# Fitting a nanobody to the cytochrome c oxidase copper chaperone

This site on the cytochrome c oxidase copper chaperone poses two chemical problems: an extended strand with backbone groups to pair, and helices that mix hydrophobic patches with charged side chains. All structures and binding effects here are predicted by computer, not measured in a laboratory.

Target: MGSNTSKAVVETAAIPTTGAGGEKPKCKACCACPETKRVRDACIVENGEENCTALIEAHKKCMREAGFQI

Starting nanobody: EVQLVESGGGLVQPGGSLRLSCTASGMIYDVIAMGWYRQAPGNQRELAATILSSGTTVYADSVKGRFTISRDKNTVYLQMNSLKPEDTAVYYCHLIQAVSVPRVEVYWGQGTQVTVSS

Predicted complex (target, then binder):
Amino acid sequence: MGSNTSKAVVETAAIPTTGAGGEKPKCKACCACPETKRVRDACIVENGEENCTALIEAHKKCMREAGFQI
Amino acid sequence: EVQLVESGGGLVQPGGSLRLSCTASGMIYDVIAMGWYRQAPGNQRELAATILSSGTTVYADSVKGRFTISRDKNTVYLQMNSLKPEDTAVYYCHLIQAVSVPRVEVYWGQGTQVTVSS
Repeated sequence: MGSNTSKAVVETAAIPTTGAGGEKPKCKACCACPETKRVRDACIVENGEENCTALIEAHKKCMREAGFQI
Repeated sequence: EVQLVESGGGLVQPGGSLRLSCTASGMIYDVIAMGWYRQAPGNQRELAATILSSGTTVYADSVKGRFTISRDKNTVYLQMNSLKPEDTAVYYCHLIQAVSVPRVEVYWGQGTQVTVSS
């Protein structure tokens, strides 16, 4: 095997930060916990939801800590 | 281009330990996660452990308490203790770079075989 690393580009459901005009957006569920959300979504796209249970739960935990009911 | 160099796999008896290492280079965007996925023969690839840029660690239930992930700069380690035959798999180093919103780049190493067998 060579030294090649394989790459995939994944479009995740990360925060749609279109407000470059600088208003601080209120934190909605779709933009909360972007770190765990992006990692979860990347796993689901690459491996299927059934293989990403730990990341799904990690995102839910982050959301609950941020005050969302999920 | 991001390069992932893995090491540390091998054959071990049940109850044994291994430590996997993966060193990343060539990143030009923020790295949001590094970790390990594994794929047993005939199965789909699943998360084993990942560490997020915040320091948050996430483990599959099947490895909690036995595996410990840690990161030092651009090297991620997976300490695997109390290994069981069901841990037999190819372990892939995994890195996610945040290119833009909503795009990430996901990188996979070549994989290193871990075999737990008597």

Numbering runs sequentially along each chain, without an antibody scheme. Every swap is in the binder, and each mutant is built on and compared with the working design, the best so far.

## Val101Arg + Val106Ser

Q: In the CDR3 loop, Val101 grazes target Ile15, Thr17 and Arg38, while Val106 pairs backbones with target Ala8 and touches Val10. Is predicted binding preserved in this mutant?

A: Preserved and improved, so both swaps carry forward. Ser106 keeps the pairing and hydrogen-bonds to target Glu46, while Arg101 has no stable partner. A hydroxyl suits a carboxylate, which may explain the gain, though neither swap is tested alone.

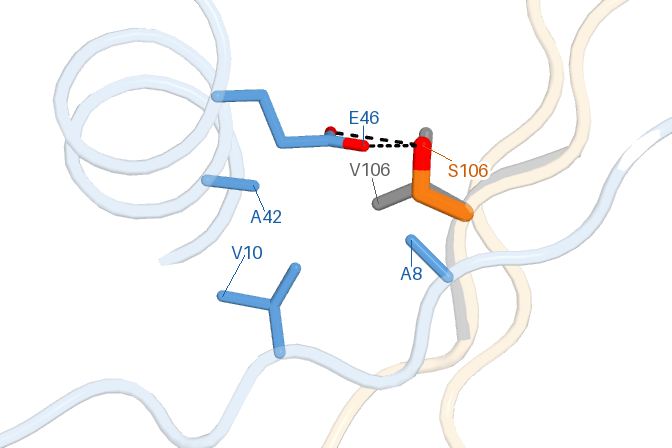
Val106Ser (old side chain gray, new orange) with target Ala8, Val10, Ala42 and Glu46 (blue). In every panel, a dashed line is a polar contact in that particular model; the text goes by what most predictions agree on, which may be fewer bonds.

## Ile32Leu + Pro102Thr

Q: Ile32 in CDR1 rests on target Arg38; Pro102 touches target Glu11 and pairs backbones with Thr12. Is this mutant likely to gain or lose affinity?

A: Likely neither, so the working design stays. Leu32 still meets Arg38, and Thr102 keeps the pairing while packing against target Ala14, apparently an even trade.

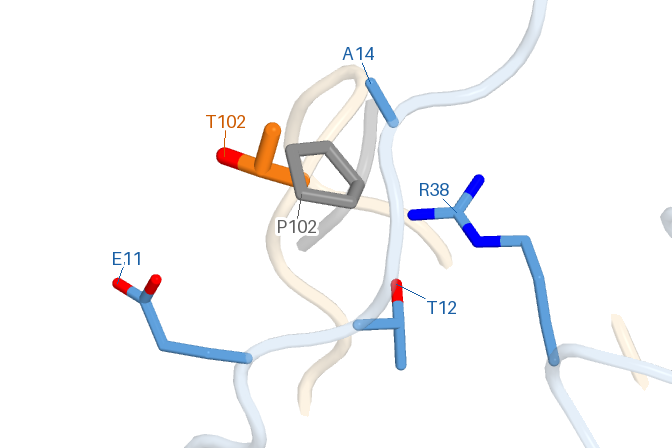
Pro102Thr with target Glu11, Thr12, Ala14 and Arg38.

## Ser54Arg + Ser100His

Q: Ser54 in CDR2 hydrogen-bonds to target Glu35 through backbone and side chain; Ser100 brushes target Arg38. Does this mutant bind better?

A: No, predicted binding stays about the same, and neither swap is kept. Arg54 retains the backbone bond and leans on Glu35, perhaps offsetting the lost hydroxyl. His100 makes no lasting contact.

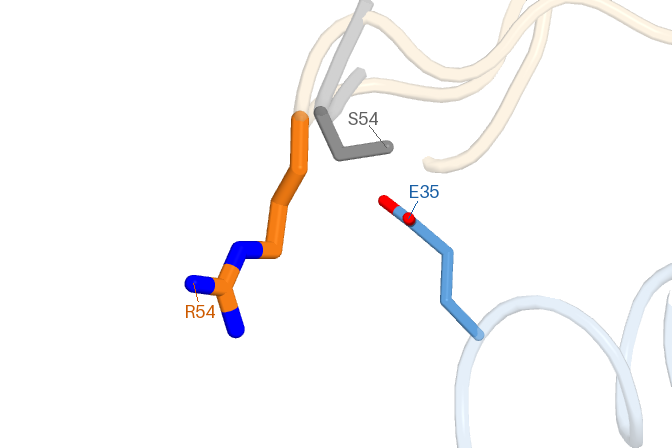
Ser54Arg with target Glu35.

## Ser54Gly + Arg101Asn

Q: Ser54 bonds to target Glu35, while Arg101 lacks a steady partner. What would you anticipate from these swaps?

A: Essentially no predicted change, so the working design stands. Gly54 keeps the backbone bond, suggesting that the hydroxyl is dispensable. Asn101 only skims target Ala14 and Arg38.

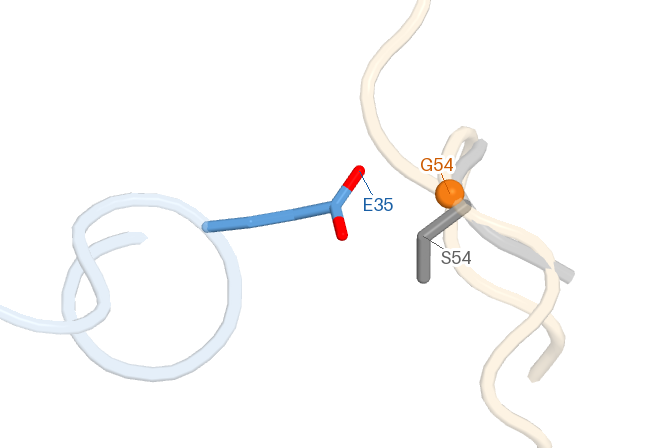
Ser54Gly with target Glu35.

## Leu52Tyr + Val58Ser

Q: In CDR2, Leu52 lies against target Glu35, Thr36 and Val39, and Val58 against target Ala54, Leu55 and Ala58. Is binding preserved?

A: No, it is predicted to fall sharply, and the mutant is dropped. No reliable arrangement emerges. Tyrosine may crowd one helix, or serine may leave the other's hydrophobic patch uncovered.

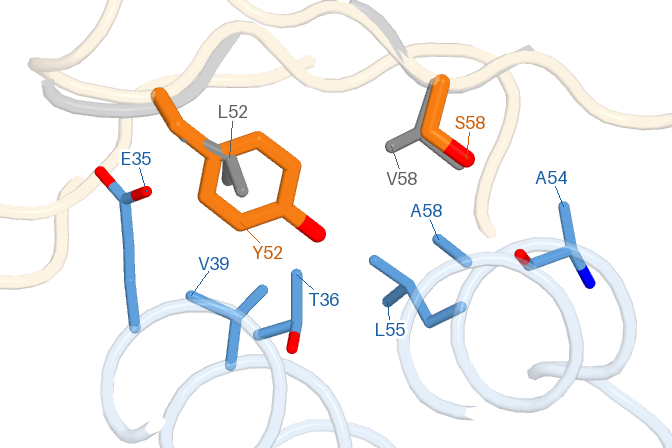
Leu52Tyr + Val58Ser overlaid on the working design's pose, with target Glu35, Thr36, Val39, Ala54, Leu55 and Ala58.

## Pro102Thr + Glu105Tyr

Q: Pro102 contacts target Glu11 and Thr12; Glu105 forms a salt bridge with target Lys7. Is affinity likely to rise or fall?

A: It is predicted to rise, and both swaps are kept. Tyr105 lies against target Lys7 and Val9, binder Glu1 now bridges to Lys7, and Thr102 keeps its backbone pairing and meets target Ala14. Since the earlier Pro102Thr mutant is neutral, the ring's cover of the strand is a plausible cause, though not an isolated one.

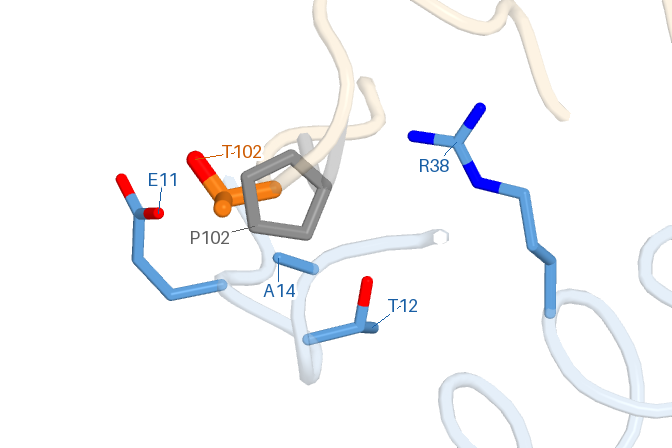
Pro102Thr with target Glu11, Thr12, Ala14 and Arg38.

## Ile32Arg + Val104Tyr

Q: Ile32 now touches target Val39; Val104 packs and pairs backbones with target Val10. Do these swaps strengthen binding?

A: No, modelled binding is worse, and they are discarded. Arg32 gains a salt bridge to target Glu35, and Tyr104 bonds to target Arg38 but loses its hold on Val10. The broken strand pairing may outweigh the additions.

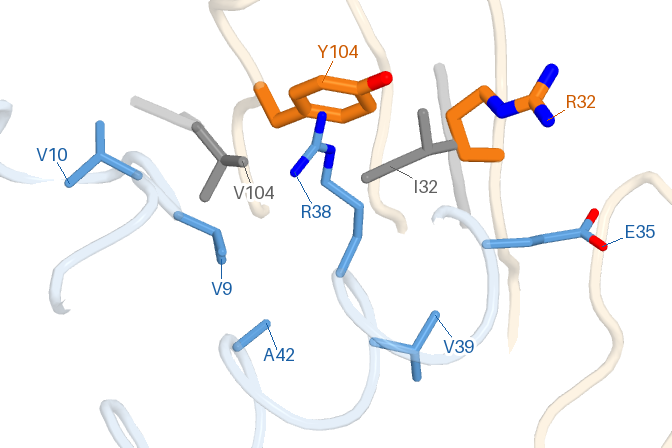
Ile32Arg + Val104Tyr with target Val10, Glu35, Arg38 and Val39.

## Ala98Leu + Val104Met

Q: Ala98 in CDR3 scarcely reaches target Arg38, and Val104 holds target Val10. What outcome would you expect?

A: A predicted improvement, making this the working design. Leu98 settles against Arg38, while Met104 keeps the pairing and spans target Val10, Arg38 and Ala42. Longer nonpolar side chains probably fill space between strand and helix, though binder Ser100 and Arg103 lose backbone bonds to Arg38.

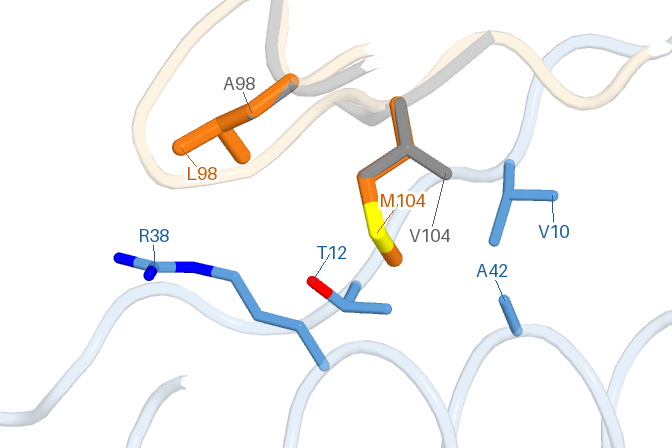
Ala98Leu + Val104Met with target Val10, Thr12, Arg38 and Ala42.

## Arg101Gln + Ser106Asn

Q: Arg101 now bonds to the backbone of target Ile15; Ser106 bonds to target Ala8 and Glu46. Does binding survive these swaps?

A: No, predicted binding is greatly reduced, so both are rejected. The mutant cannot be placed with confidence. Losing Arg101 is tolerated in an earlier design, hinting that Asn106 fits poorly, but the newer Ile15 bond could also matter.

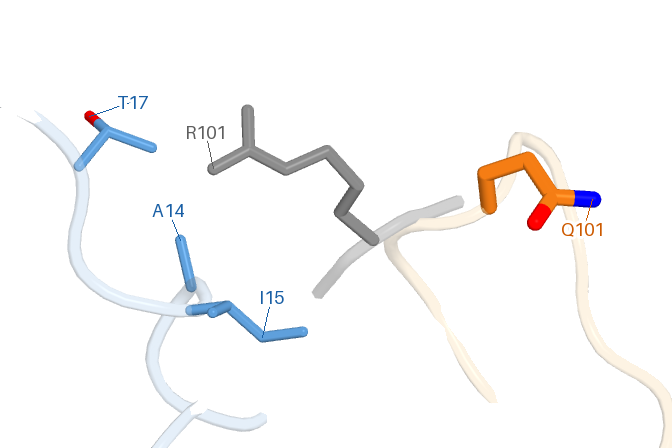
Arg101Gln overlaid on the working design's pose, with target Ala14, Ile15 and Thr17.

## Ile32Leu + Thr56Val

Q: Ile32 rests on target Arg38, and Thr56 in CDR2 grazes target Glu35. Is a gain or loss of affinity likelier?

A: Neither; predicted affinity holds, as does the working design. Leu32 spreads over target Glu35, Arg38 and Val39, while Val56 has no regular partner. The wider contact brings no evident benefit.

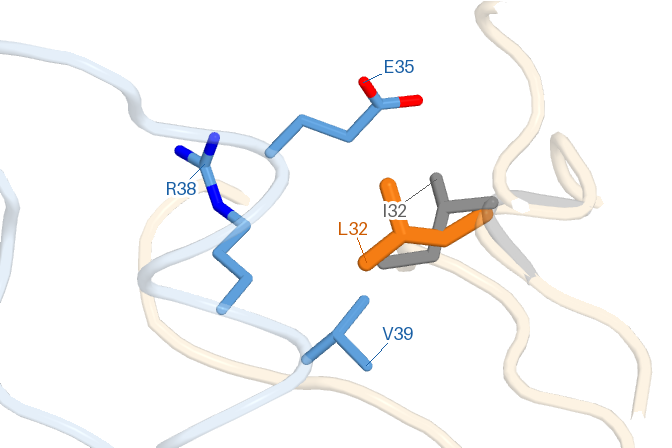
Ile32Leu with target Glu35, Arg38 and Val39.

## Ile28Thr + Ile32Leu

Q: Ile28 in CDR1 makes no consistent contact; Ile32 touches target Arg38. Does this pair improve binding?

A: No, computed binding is about level, and nothing carries forward. Leu32 again reaches target Glu35, Arg38 and Val39. Thr28 stays unengaged, which probably makes its polarity unimportant.

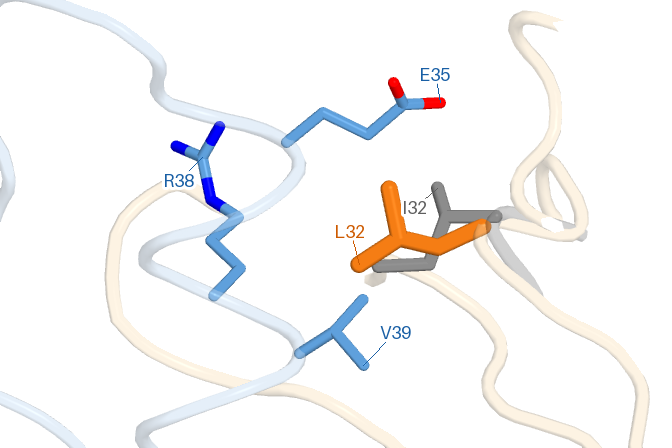
Ile32Leu beside target Glu35, Arg38 and Val39.

## Asp30Ser + Ile32Leu

Q: Asp30 in CDR1 has no settled target partner; Ile32 meets target Arg38. What would you anticipate here?

A: Essentially no change in predicted binding, so neither swap stays. Ser30 remains free, and Leu32 repeats its broader contact. Isoleucine and leucine appear interchangeable here.

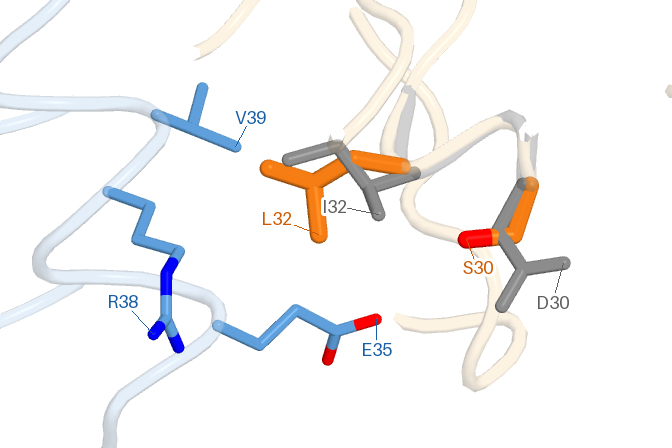
Asp30Ser + Ile32Leu with target Glu35, Arg38 and Val39.

## Leu98Glu + Met104Thr

Q: Leu98 presses on target Arg38; Met104 spans target Val10, Arg38 and Ala42. Is binding preserved in this mutant?

A: No, it drops steeply in the prediction, and the mutant is set aside. There is no dependable structure to inspect. Glutamate could in principle pair with arginine, but nonpolar cover seems to matter more here.

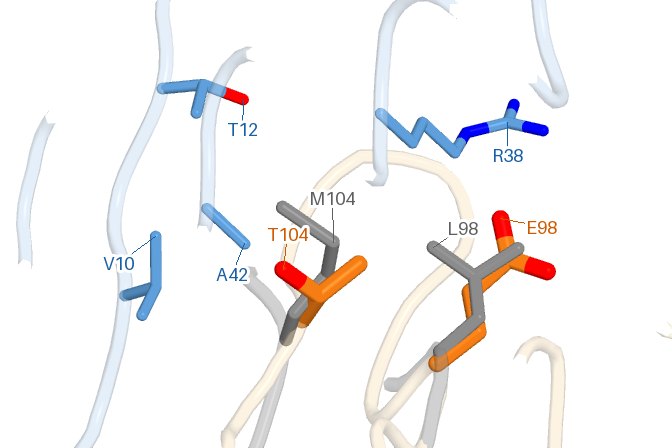
Leu98Glu + Met104Thr overlaid on the working design's pose, with target Val10, Thr12, Arg38 and Ala42.

## Thr56Asp + Arg103Met

Q: Thr56 brushes target Glu35; Arg103 touches target Val9 and forms a salt bridge with Glu11. Should this mutant gain or lose affinity?

A: It is expected to lose a great deal and is not kept. Its placement is uncertain. Asp56 might repel Glu35, and Met103 cannot form the salt bridge, so either could be responsible.

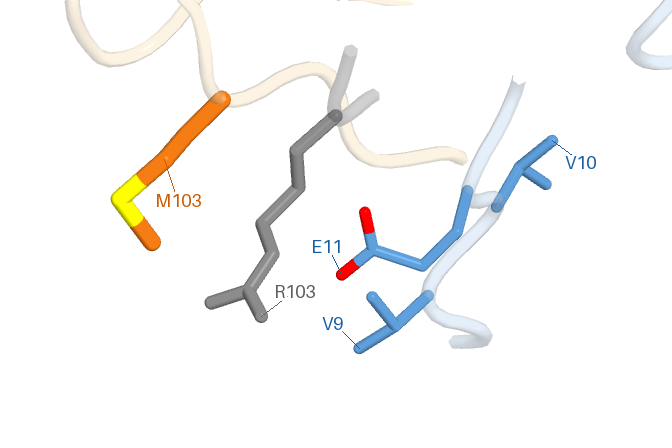
Arg103Met overlaid on the working design's pose, with target Val9, Val10 and Glu11.

## Val58Ile + Met104Phe

Q: Val58 covers target Ala54, Leu55 and Ala58; Met104 sits among target Val10, Arg38 and Ala42. Does this mutant bind better?

A: No, predicted binding is far worse, and the working design stays. The binder shifts: Ile58 meets target Ala42 and Glu46, and Phe104 meets target Arg40, Ile44, Glu49 and Ile56. The added bulk may not fit the original site.

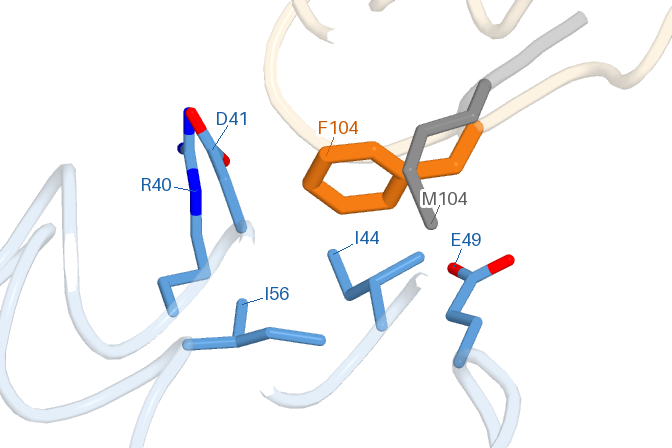
Met104Phe, with the old binder overlaid on the new pose, beside target Arg40, Asp41, Ile44, Glu49 and Ile56.

## Leu98Asp + Met104Tyr

Q: Leu98 and Met104 share target Arg38, and Met104 also contacts target Val10 and Ala42. What would you expect from these swaps?

A: A large predicted decline, so they are dropped. No trustworthy pose results. Aspartate may sacrifice nonpolar packing, and tyrosine may be too bulky, consistent with the other mutants carrying a ring at 104.

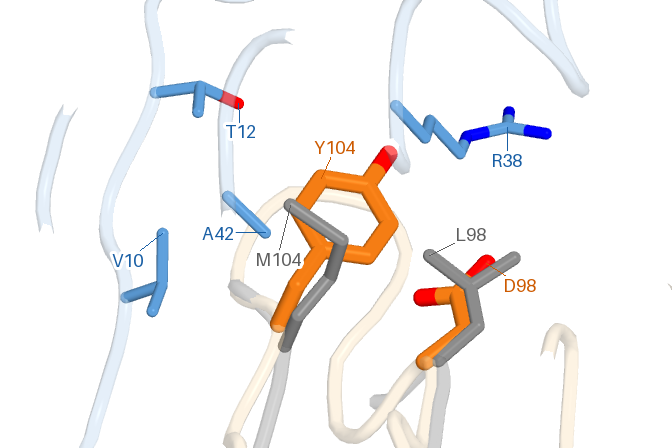
Leu98Asp + Met104Tyr overlaid on the working design's pose, with target Val10, Thr12, Arg38 and Ala42.

## What this target wants

The best design carries Ala98Leu + Val101Arg + Pro102Thr + Val104Met + Glu105Tyr + Val106Ser, all in CDR3, and is predicted to bind far better than the start.

Its sequence: EVQLVESGGGLVQPGGSLRLSCTASGMIYDVIAMGWYRQAPGNQRELAATILSSGTTVYADSVKGRFTISRDKNTVYLQMNSLKPEDTAVYYCHLIQLVSRTRMYSYWGQGTQVTVSS

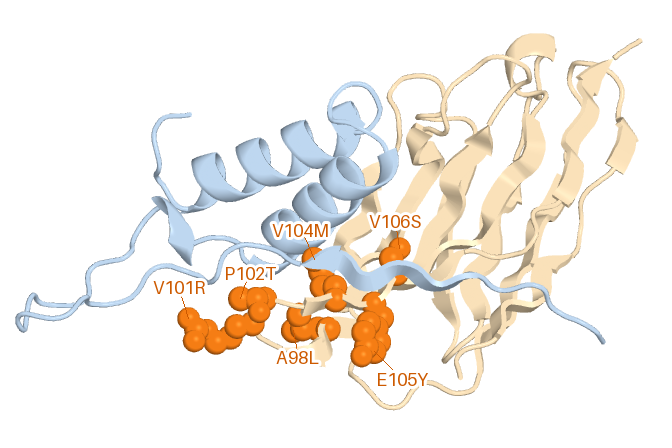
The final complex, with the target pale blue, the binder pale orange and changed side chains as orange spheres.

The predictions favor a binder whose backbone at 102, 104, 106 and 108 pairs along the target's strand. They favor leucine at 98 and flexible methionine at 104 around target Arg38, arginine at 103 facing target Glu11, tyrosine at 105 over target Lys7 and Val9, and a small hydroxyl at 106 for target Glu46. These preferences are inferred from paired swaps.

On the helices, the favored design keeps aliphatic Leu52 and Val58, with binder 53 and 54 hydrogen-bonding to target Glu35. Framework residues such as Tyr37, Leu47 and Trp108 also make contact but are untested. Binder positions 28, 30, 32, 54 and 100 accept some change without predicted gain.

The predictions disfavor rings at 104, acids at 98 combined with loss of Met104, and the tested pairs that replace Leu52, Val58, Arg103 or Ser106.